The target is the calcium binding protein from Anabaena, CcbP, from Halobacteria, possibly a single domain of it.

Target sequence: MTDRDEEREERIEMEIIVDAYTQDEQAVGWITYLEETMDFPFEVQCIEELEVSPLKKGETVRVLGMPSVEPSLRQQFVTIEWNDRKLGVPLKQLEPVEASDDTEQAVSDWHYWLNR

Starting nanobody (VHH) binder, numbered sequentially along the chain: DVQLVESGGGLVQAGGSLRLSCAASGFTLHSLASYWGRQAPGKGREWVSGIFGSDGSTAYASSVKGRFTISRDNAKNTLYLQMNNLKPEDTALYYCAKYVKENGRLGAYWGQGTQVTVSS

Here is the predicted structure of the unmutated complex.
Amino acid sequence: MTDRDEEREERIEMEIIVDAYTQDEQAVGWITYLEETMDFPFEVQCIEELEVSPLKKGETVRVLGMPSVEPSLRQQFVTIEWNDRKLGVPLKQLEPVEASDDTEQAVSDWHYWLNR
Amino acid sequence: DVQLVESGGGLVQAGGSLRLSCAASGFTLHSLASYWGRQAPGKGREWVSGIFGSDGSTAYASSVKGRFTISRDNAKNTLYLQMNNLKPEDTALYYCAKYVKENGRLGAYWGQGTQVTVSS
């Protein structure tokens, strides 16, 4: 069980999902926050293998941006460069490697949200 | 002064088409998420379609995919929804929404909506 973090909770409620009444609207808030806060491009390491993704645990790849997908409170996707191609993979399976403080904050906020 | 104004609604026969517009003022539509939602009588609000990336990539609810097309014209600061092959179940108040960053903080803004009525 993830302990609540008061500062992170305030950021979520007052910046990320502020003025959103439905789950889809809250999900759009998350998309907006993540895209505006992460400093693309940055490197990540795969921390979890998922059937919807070709990444293997420990694999390092570069995140290029975010694709447009149907809003979800359970999944956010990023566009990666993989085998000279671009594809979308779940952000939940990724951890930044030596990224900016803003990028680290954004990714950690999403992981926190998923484990609430 | 942030304002979103929808237009283009009306009465149309099933199978018909309408193009909705959402004119924005007091901010630009360029990089932040913009979307269309709708609310039918006696139902909750439903997200319909959005533009989320700076490259203009789009996403659609499954109920409208293949029939509706979202677009924006950054020069006119206007968001559009082209609705084709309309069905009676598309009858709703359609509203646009935009996320705007003010003083380092995100906020969502809504239009008043434009009524779309699809008769069989």

All structures here are computed models, and the effects on binding are estimates that no experiment has tested.

What happens if the starting binder takes four substitutions: F to L at position 52, S to R at position 54, S to Q at position 57 and A to L at position 108?

Result: Predicted binding is stronger, and this variant becomes the best design so far. Where S54 only grazed target E35, R54 packs against it, hydrogen bonds with it and forms a salt bridge to target E36, a natural pairing of opposite charges. Q57 engages target S68 more fully, and L108 reaches target D19. L52 keeps target V28 and P71 but lets go of I31. No single substitution can be credited with the gain.

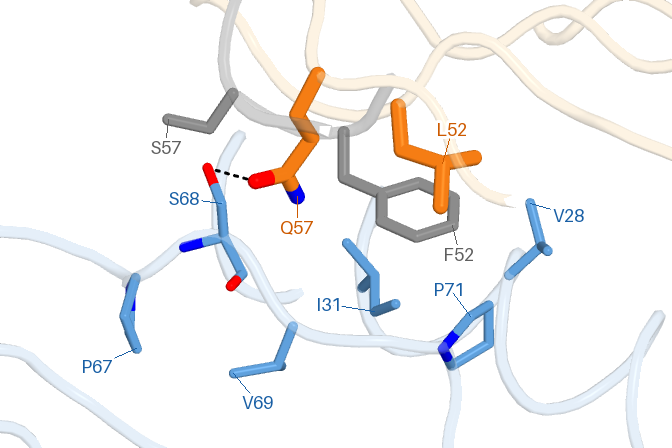
F to L at position 52 and S to Q at position 57 near target V28, I31, S68 and P71, with old side chains gray, new ones orange and target residues blue. Throughout, dashed lines are the polar contacts of just the one model drawn; the text follows the consensus of the predictions, so the two can differ.

What about L to F at position 52, Q to S at position 57, L to I at position 106 and G to K at position 107?

Result: Predicted binding is about the same, so none is kept. F52 and S57 retain the same target partners, and K107 makes no lasting contact. I106 preserves the contacts with target E15, T32 and Y33 and adds E36, while binder L108 slips away from target D19.

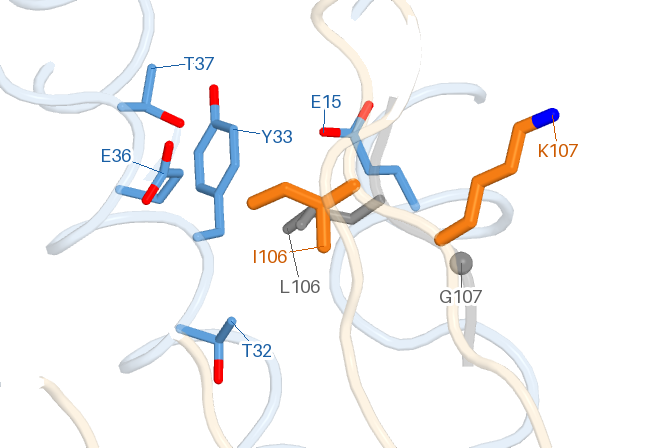
L to I at position 106 and G to K at position 107, with target E15, T32, Y33 and E36.

How does L to I at position 52 fare alone?

Result: The calculation shows no clear preference, and L52 stays. Both side chains rest against target V28 and P71. Although some neighboring contacts shift, this nonpolar patch seems to accept either branching pattern.

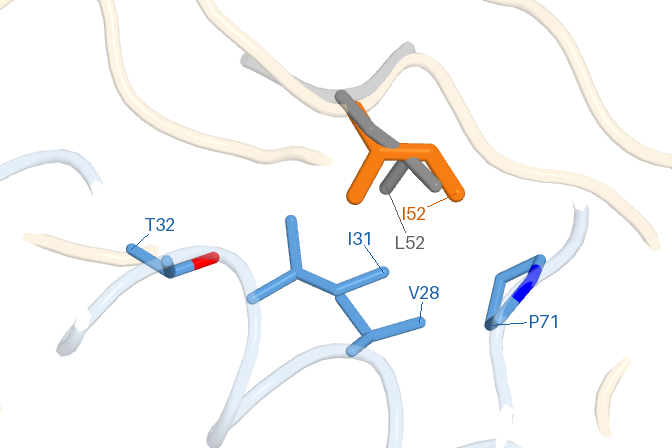
L to I at position 52, with target V28, I31, T32 and P71.

What follows from Q to T at position 57, Y to I at position 99, K to N at position 101 and L to G at position 106?

Result: The variant is predicted to destabilize the complex greatly and is set aside. It cannot be placed reliably on the target, so only the old contacts offer clues. Binder Y99 lay against target V28, G29 and T32, and binder L106 against target E15, T32 and Y33. K101 paired with target E36, and Q57 bonded to target S68. Shrinking two packing side chains in CDR3 could be costly, but the four effects cannot be separated.

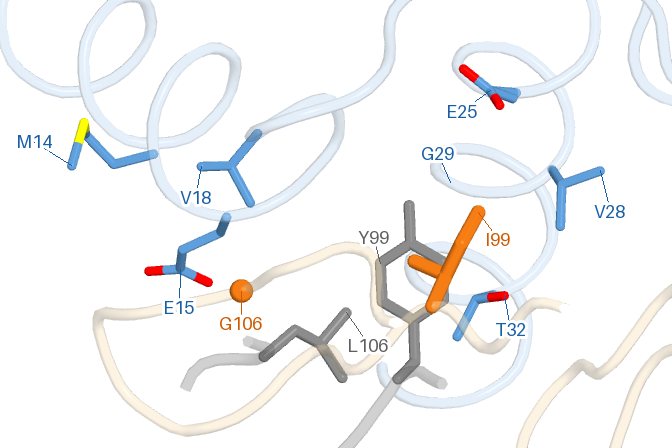
Y to I at position 99 and L to G at position 106, with target E15, V28, G29 and T32.

What does L to W at position 32, in CDR1, do?

Result: Predicted binding is far weaker, so L32 remains. The leucine sits against T32 and E36 on a target helix, whereas the tryptophan variant yields no trustworthy model of the complex. Its double ring may be too large for the space.

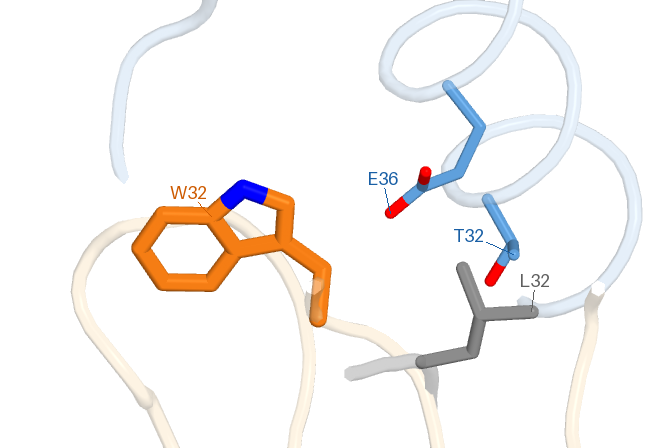
L to W at position 32, with target T32 and E36.

How does the complex respond to G to K at position 107 and L to K at position 108?

Result: The pair is predicted to improve binding, and both substitutions carry forward. L108 simply rested on target D19, while K108 packs against V18 and D19 and hydrogen bonds to the backbone of both. Binder Y35 also gains a hydrogen bond to target E25 as binder Y95 loses one. K107 finds no steady partner. The contacts point toward K108, but added positive charge at either position could suit this acidic target.

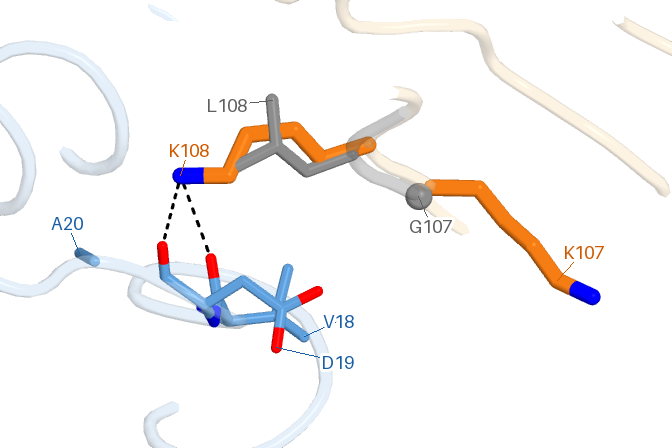
G to K at position 107 and L to K at position 108, with target V18, D19 and A20.

What comes of A to S at position 33, L to D at position 52, R to K at position 54 and R to T at position 105?

Result: The calculation disfavors this variant, and it is dropped. S33 gains a hydrogen bond to target T32, and T105 settles against target E15. However, D52 trades packing with target V28 and P71 for a hydrogen bond to S68, and K54, though still positive, lacks the salt bridge to target E36. The new polar contacts apparently do not repay these losses.

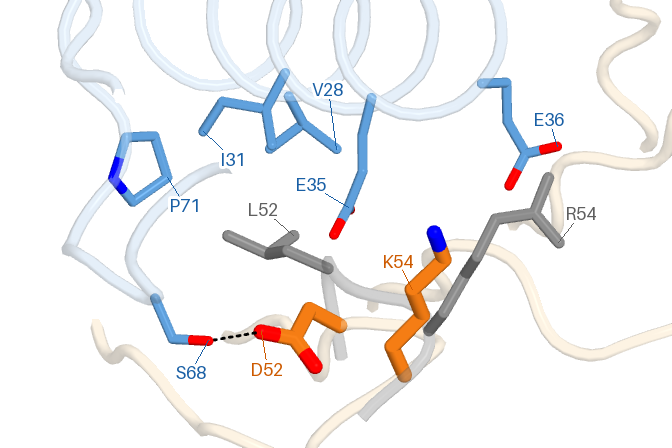
R to K at position 54 and L to D at position 52, with target V28, E35, E36, S68 and P71.

What is the effect of H to G at position 30?

Result: Predicted binding is essentially unchanged, and H30 is retained. Neither residue holds a contact with the target, which probably explains why this CDR1 side chain can be spared.

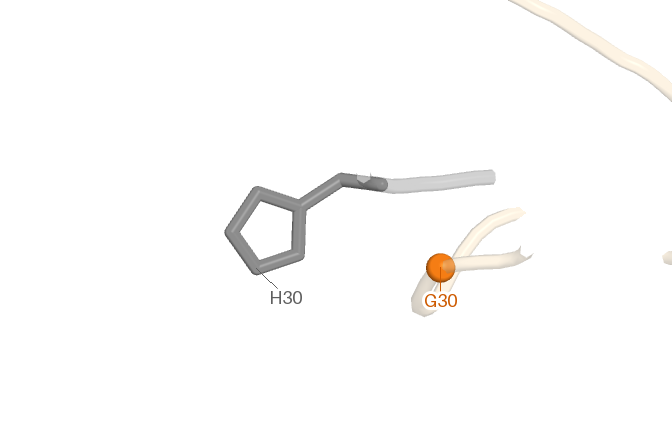
H to G at position 30, with no target residue near enough to show.

And Y to S at position 99?

Result: This substitution is predicted to impair binding severely, so Y99 stays. The tyrosine lies against target G29 and T32, while serine makes no stable contact, and binder K108 also loses its bond to the backbone of target V18. Glycine leaves an open spot on a helix, which a broad ring can plausibly cover and a short side chain cannot.

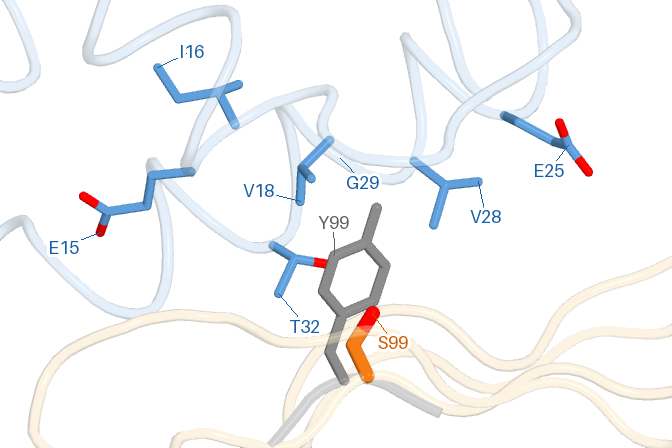
Y to S at position 99, with target V28, G29 and T32.

What happens with A to R at position 33 and R to N at position 105?

Result: The variant is strongly disfavored by the calculation and is not adopted. A33 only brushed target V28 and T32, as R105 did target E15, and no dependable bound arrangement emerges after the change. Arginine may crowd the helix where alanine fitted, though the substitution at 105 could also contribute.

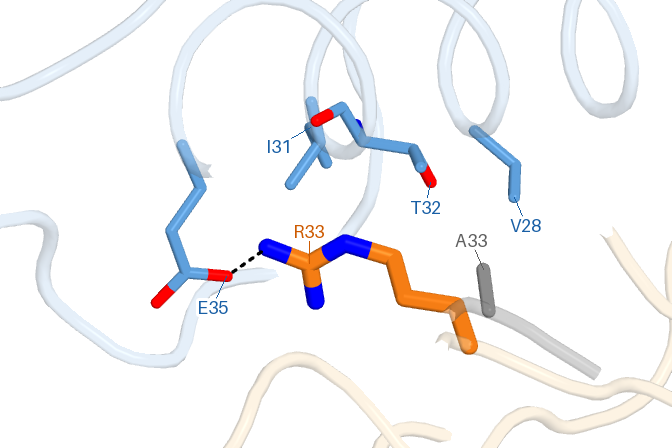
A to R at position 33, with target V28, I31, T32 and E35.

How do S to G at position 31, R to S at position 54, Q to S at position 57 and K to L at position 108 work out?

Result: Predicted binding is weaker, and the best design so far stands. S54 hydrogen bonds to target E35 but cannot form the salt bridge to E36. L108 gives up the backbone bonds to target V18 and D19 and hardly reaches them. S57 still engages target S68, and position 31 has no steady contact either way. Losing two long, positive side chains is a likely explanation.

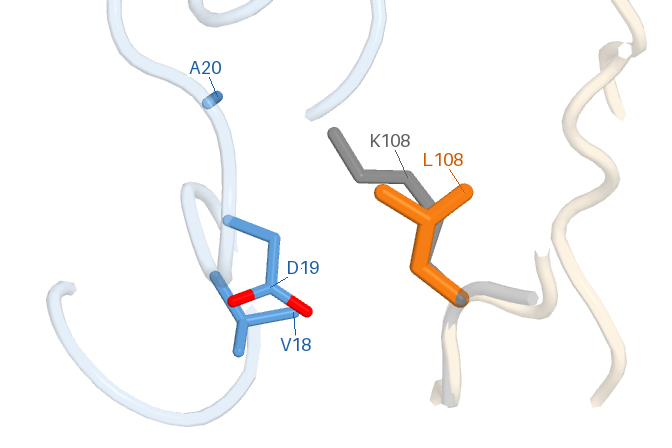
K to L at position 108, with target V18, D19 and A20.

What about L to Y at position 52, R to T at position 54, A to L at position 59 and Y to R at position 99?

Result: Together they are predicted to destabilize the complex, and none carries forward. Y52 adds packing with target I31, and L59 with target P71, but T54 loses hold of target E35 and E36. R99 keeps target T32 and bonds to the backbone of E15 and I16 while leaving G29. The losses at 54 and 99 may outweigh the additions.

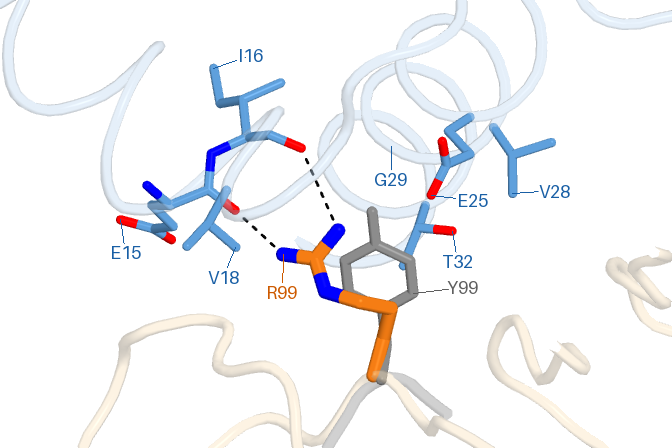
Y to R at position 99, with target E15, I16, G29 and T32.

What does D to L at position 55, in CDR2, do?

Result: It is predicted to stabilize the complex and joins the best design so far. D55 had no regular partner, whereas L55 leans on target S68. Nearby, binder Q57 exchanges a hydrogen bond to target S68 for one to the backbone of P67 and packs against P71, while binder W47 gains target L73. The benefit may come from closer packing, from removing a negative charge near an acidic surface, or from both.

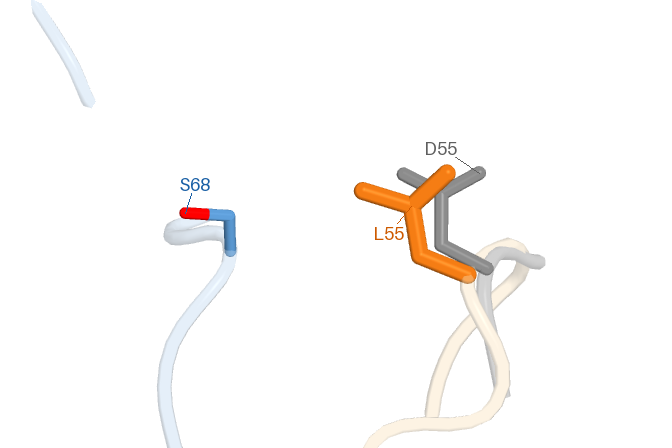
D to L at position 55, with target S68.

What results from L to F at position 52, R to S at position 54, Q to S at position 57 and K to L at position 108?

Result: The set is predicted to impair binding and is discarded. F52 covers target V28, I31 and P71 just as leucine does. The other new residues only skim the target, giving up the salt bridge to its E36 and the bonds to its backbone at P67, V18 and D19. Those missing polar links seem the likelier cause.

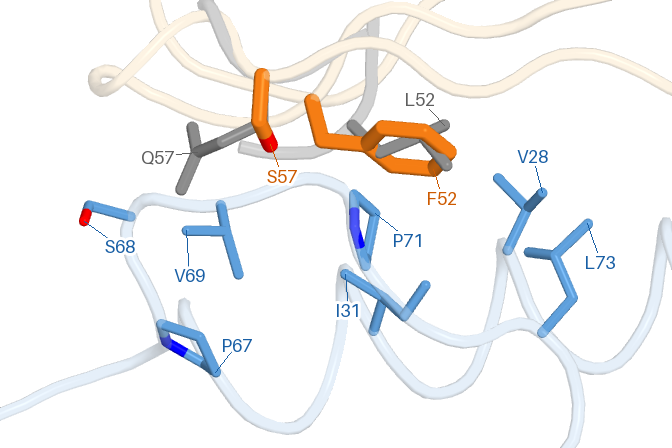
L to F at position 52 and Q to S at position 57, with target V28, I31, P67, S68 and P71.

How does Y to T at position 99 fare?

Result: Predicted binding is much weaker, and Y99 is kept. Threonine still touches target T32 but misses G29. Other contacts rearrange, with binder L55 leaving target S68 and binder T58 bonding to it. As with serine, a small hydroxyl-bearing residue appears unable to replace the ring's broad surface.

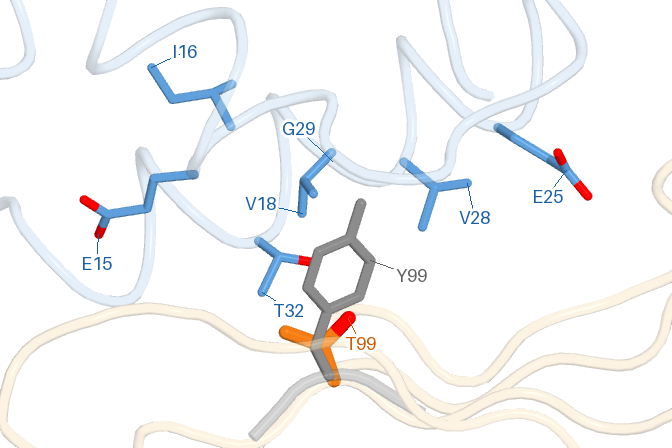
Y to T at position 99, with target V28, G29 and T32.

What follows from R to D at position 105 and K to E at position 108?

Result: The pair is predicted to destabilize the complex sharply and is rejected. In the best design so far, R105 forms a salt bridge with target E15, and K108 bonds to the backbone of target V18 and D19. The variant gives no reliable docked structure. Repulsion is a reasonable inference, since both substitutions put an acid near a target acid.

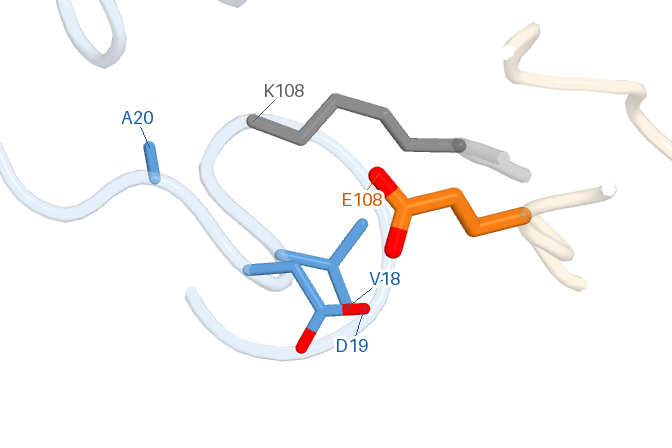
K to E at position 108, with target V18, D19 and A20.

What is the effect of L to S at position 55?

Result: The calculation disfavors it, so L55 remains. Serine replaces packing against target S68 with a hydrogen bond, while binder Y35, W47 and L52 lose contact with target V28, L73 and I31, respectively. Since serine is also uncharged, leucine seems to offer more than the mere absence of aspartate's charge.

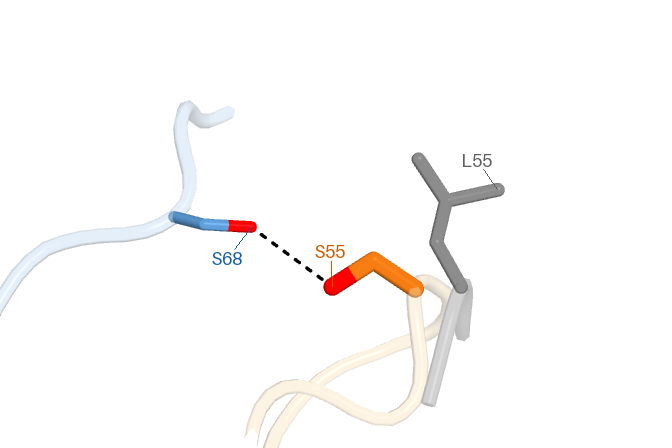
L to S at position 55, with target S68.

What happens with Y to G at position 35 and R to E at position 54?

Result: Predicted binding is far weaker, and neither substitution is kept. G35 loses the tyrosine's hydrogen bond to target E25 and its packing against E25 and V28. E54 scarcely meets target E35 and has no salt bridge to E36. Lost packing and charge repulsion probably both matter, although their shares are unknown.

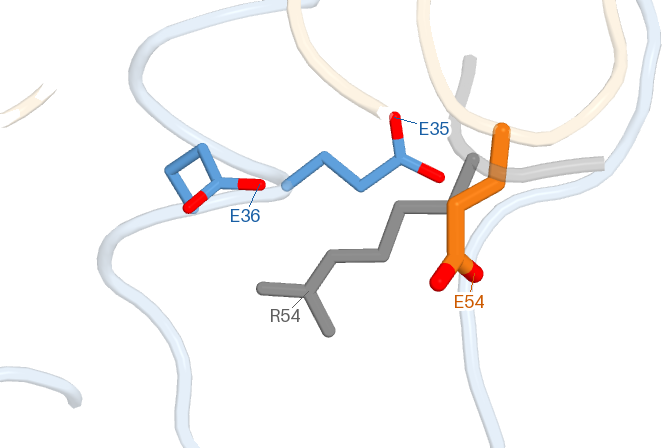
R to E at position 54, with target E35 and E36.

The best design overall is the variant that introduced L55. Relative to the start, it carries F to L at position 52, S to R at position 54, D to L at position 55, S to Q at position 57, G to K at position 107 and A to K at position 108. Its predicted binding is far stronger than that of the starting design, and its interface is modeled with confidence.

Final sequence: DVQLVESGGGLVQAGGSLRLSCAASGFTLHSLASYWGRQAPGKGREWVSGILGRLGQTAYASSVKGRFTISRDNAKNTLYLQMNNLKPEDTALYYCAKYVKENGRLKKYWGQGTQVTVSS

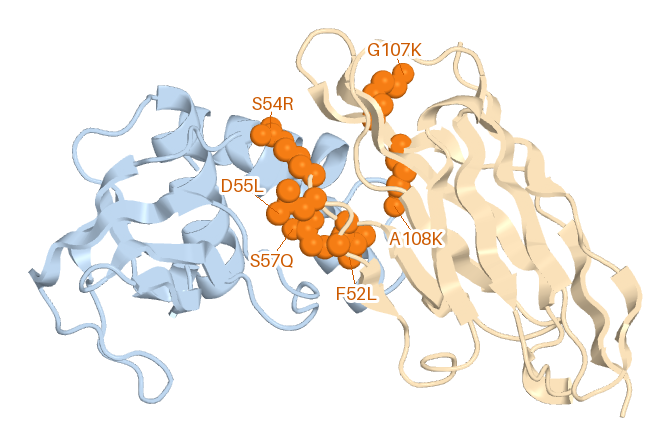
The whole final complex, with the target pale blue, the binder pale orange and side chains that differ from the start as orange spheres.

Against this target, the predictions favor a binder that covers the helix running from target D24 to E36 with aromatic and nonpolar side chains. Binder Y99, over target G29 and T32, has the clearest support. Binder L32, Y35, L52, L106 and the framework residue W47 complete that surface in the model. Position 52 accepts isoleucine and apparently phenylalanine too.

Around this core, the calculation favors long, positive side chains: binder R54 at target E35 and E36, binder R105 at target E15, and binder K108 at the backbone of target V18 and D19. The evidence for these comes from combined substitutions. Along the target loop from P67 to P71, the favored design packs with binder L55 and hydrogen bonds through binder Q57.

The predictions argue against small residues at binder position 99, tryptophan at 32, and serine or aspartate at 55. With less certainty about the individual causes, they also disfavor arginine at 33, glycine at 35 or 106, and acids at 52, 54, 105 or 108. A new hydrogen bond is generally not favored here when it comes at the cost of nonpolar packing.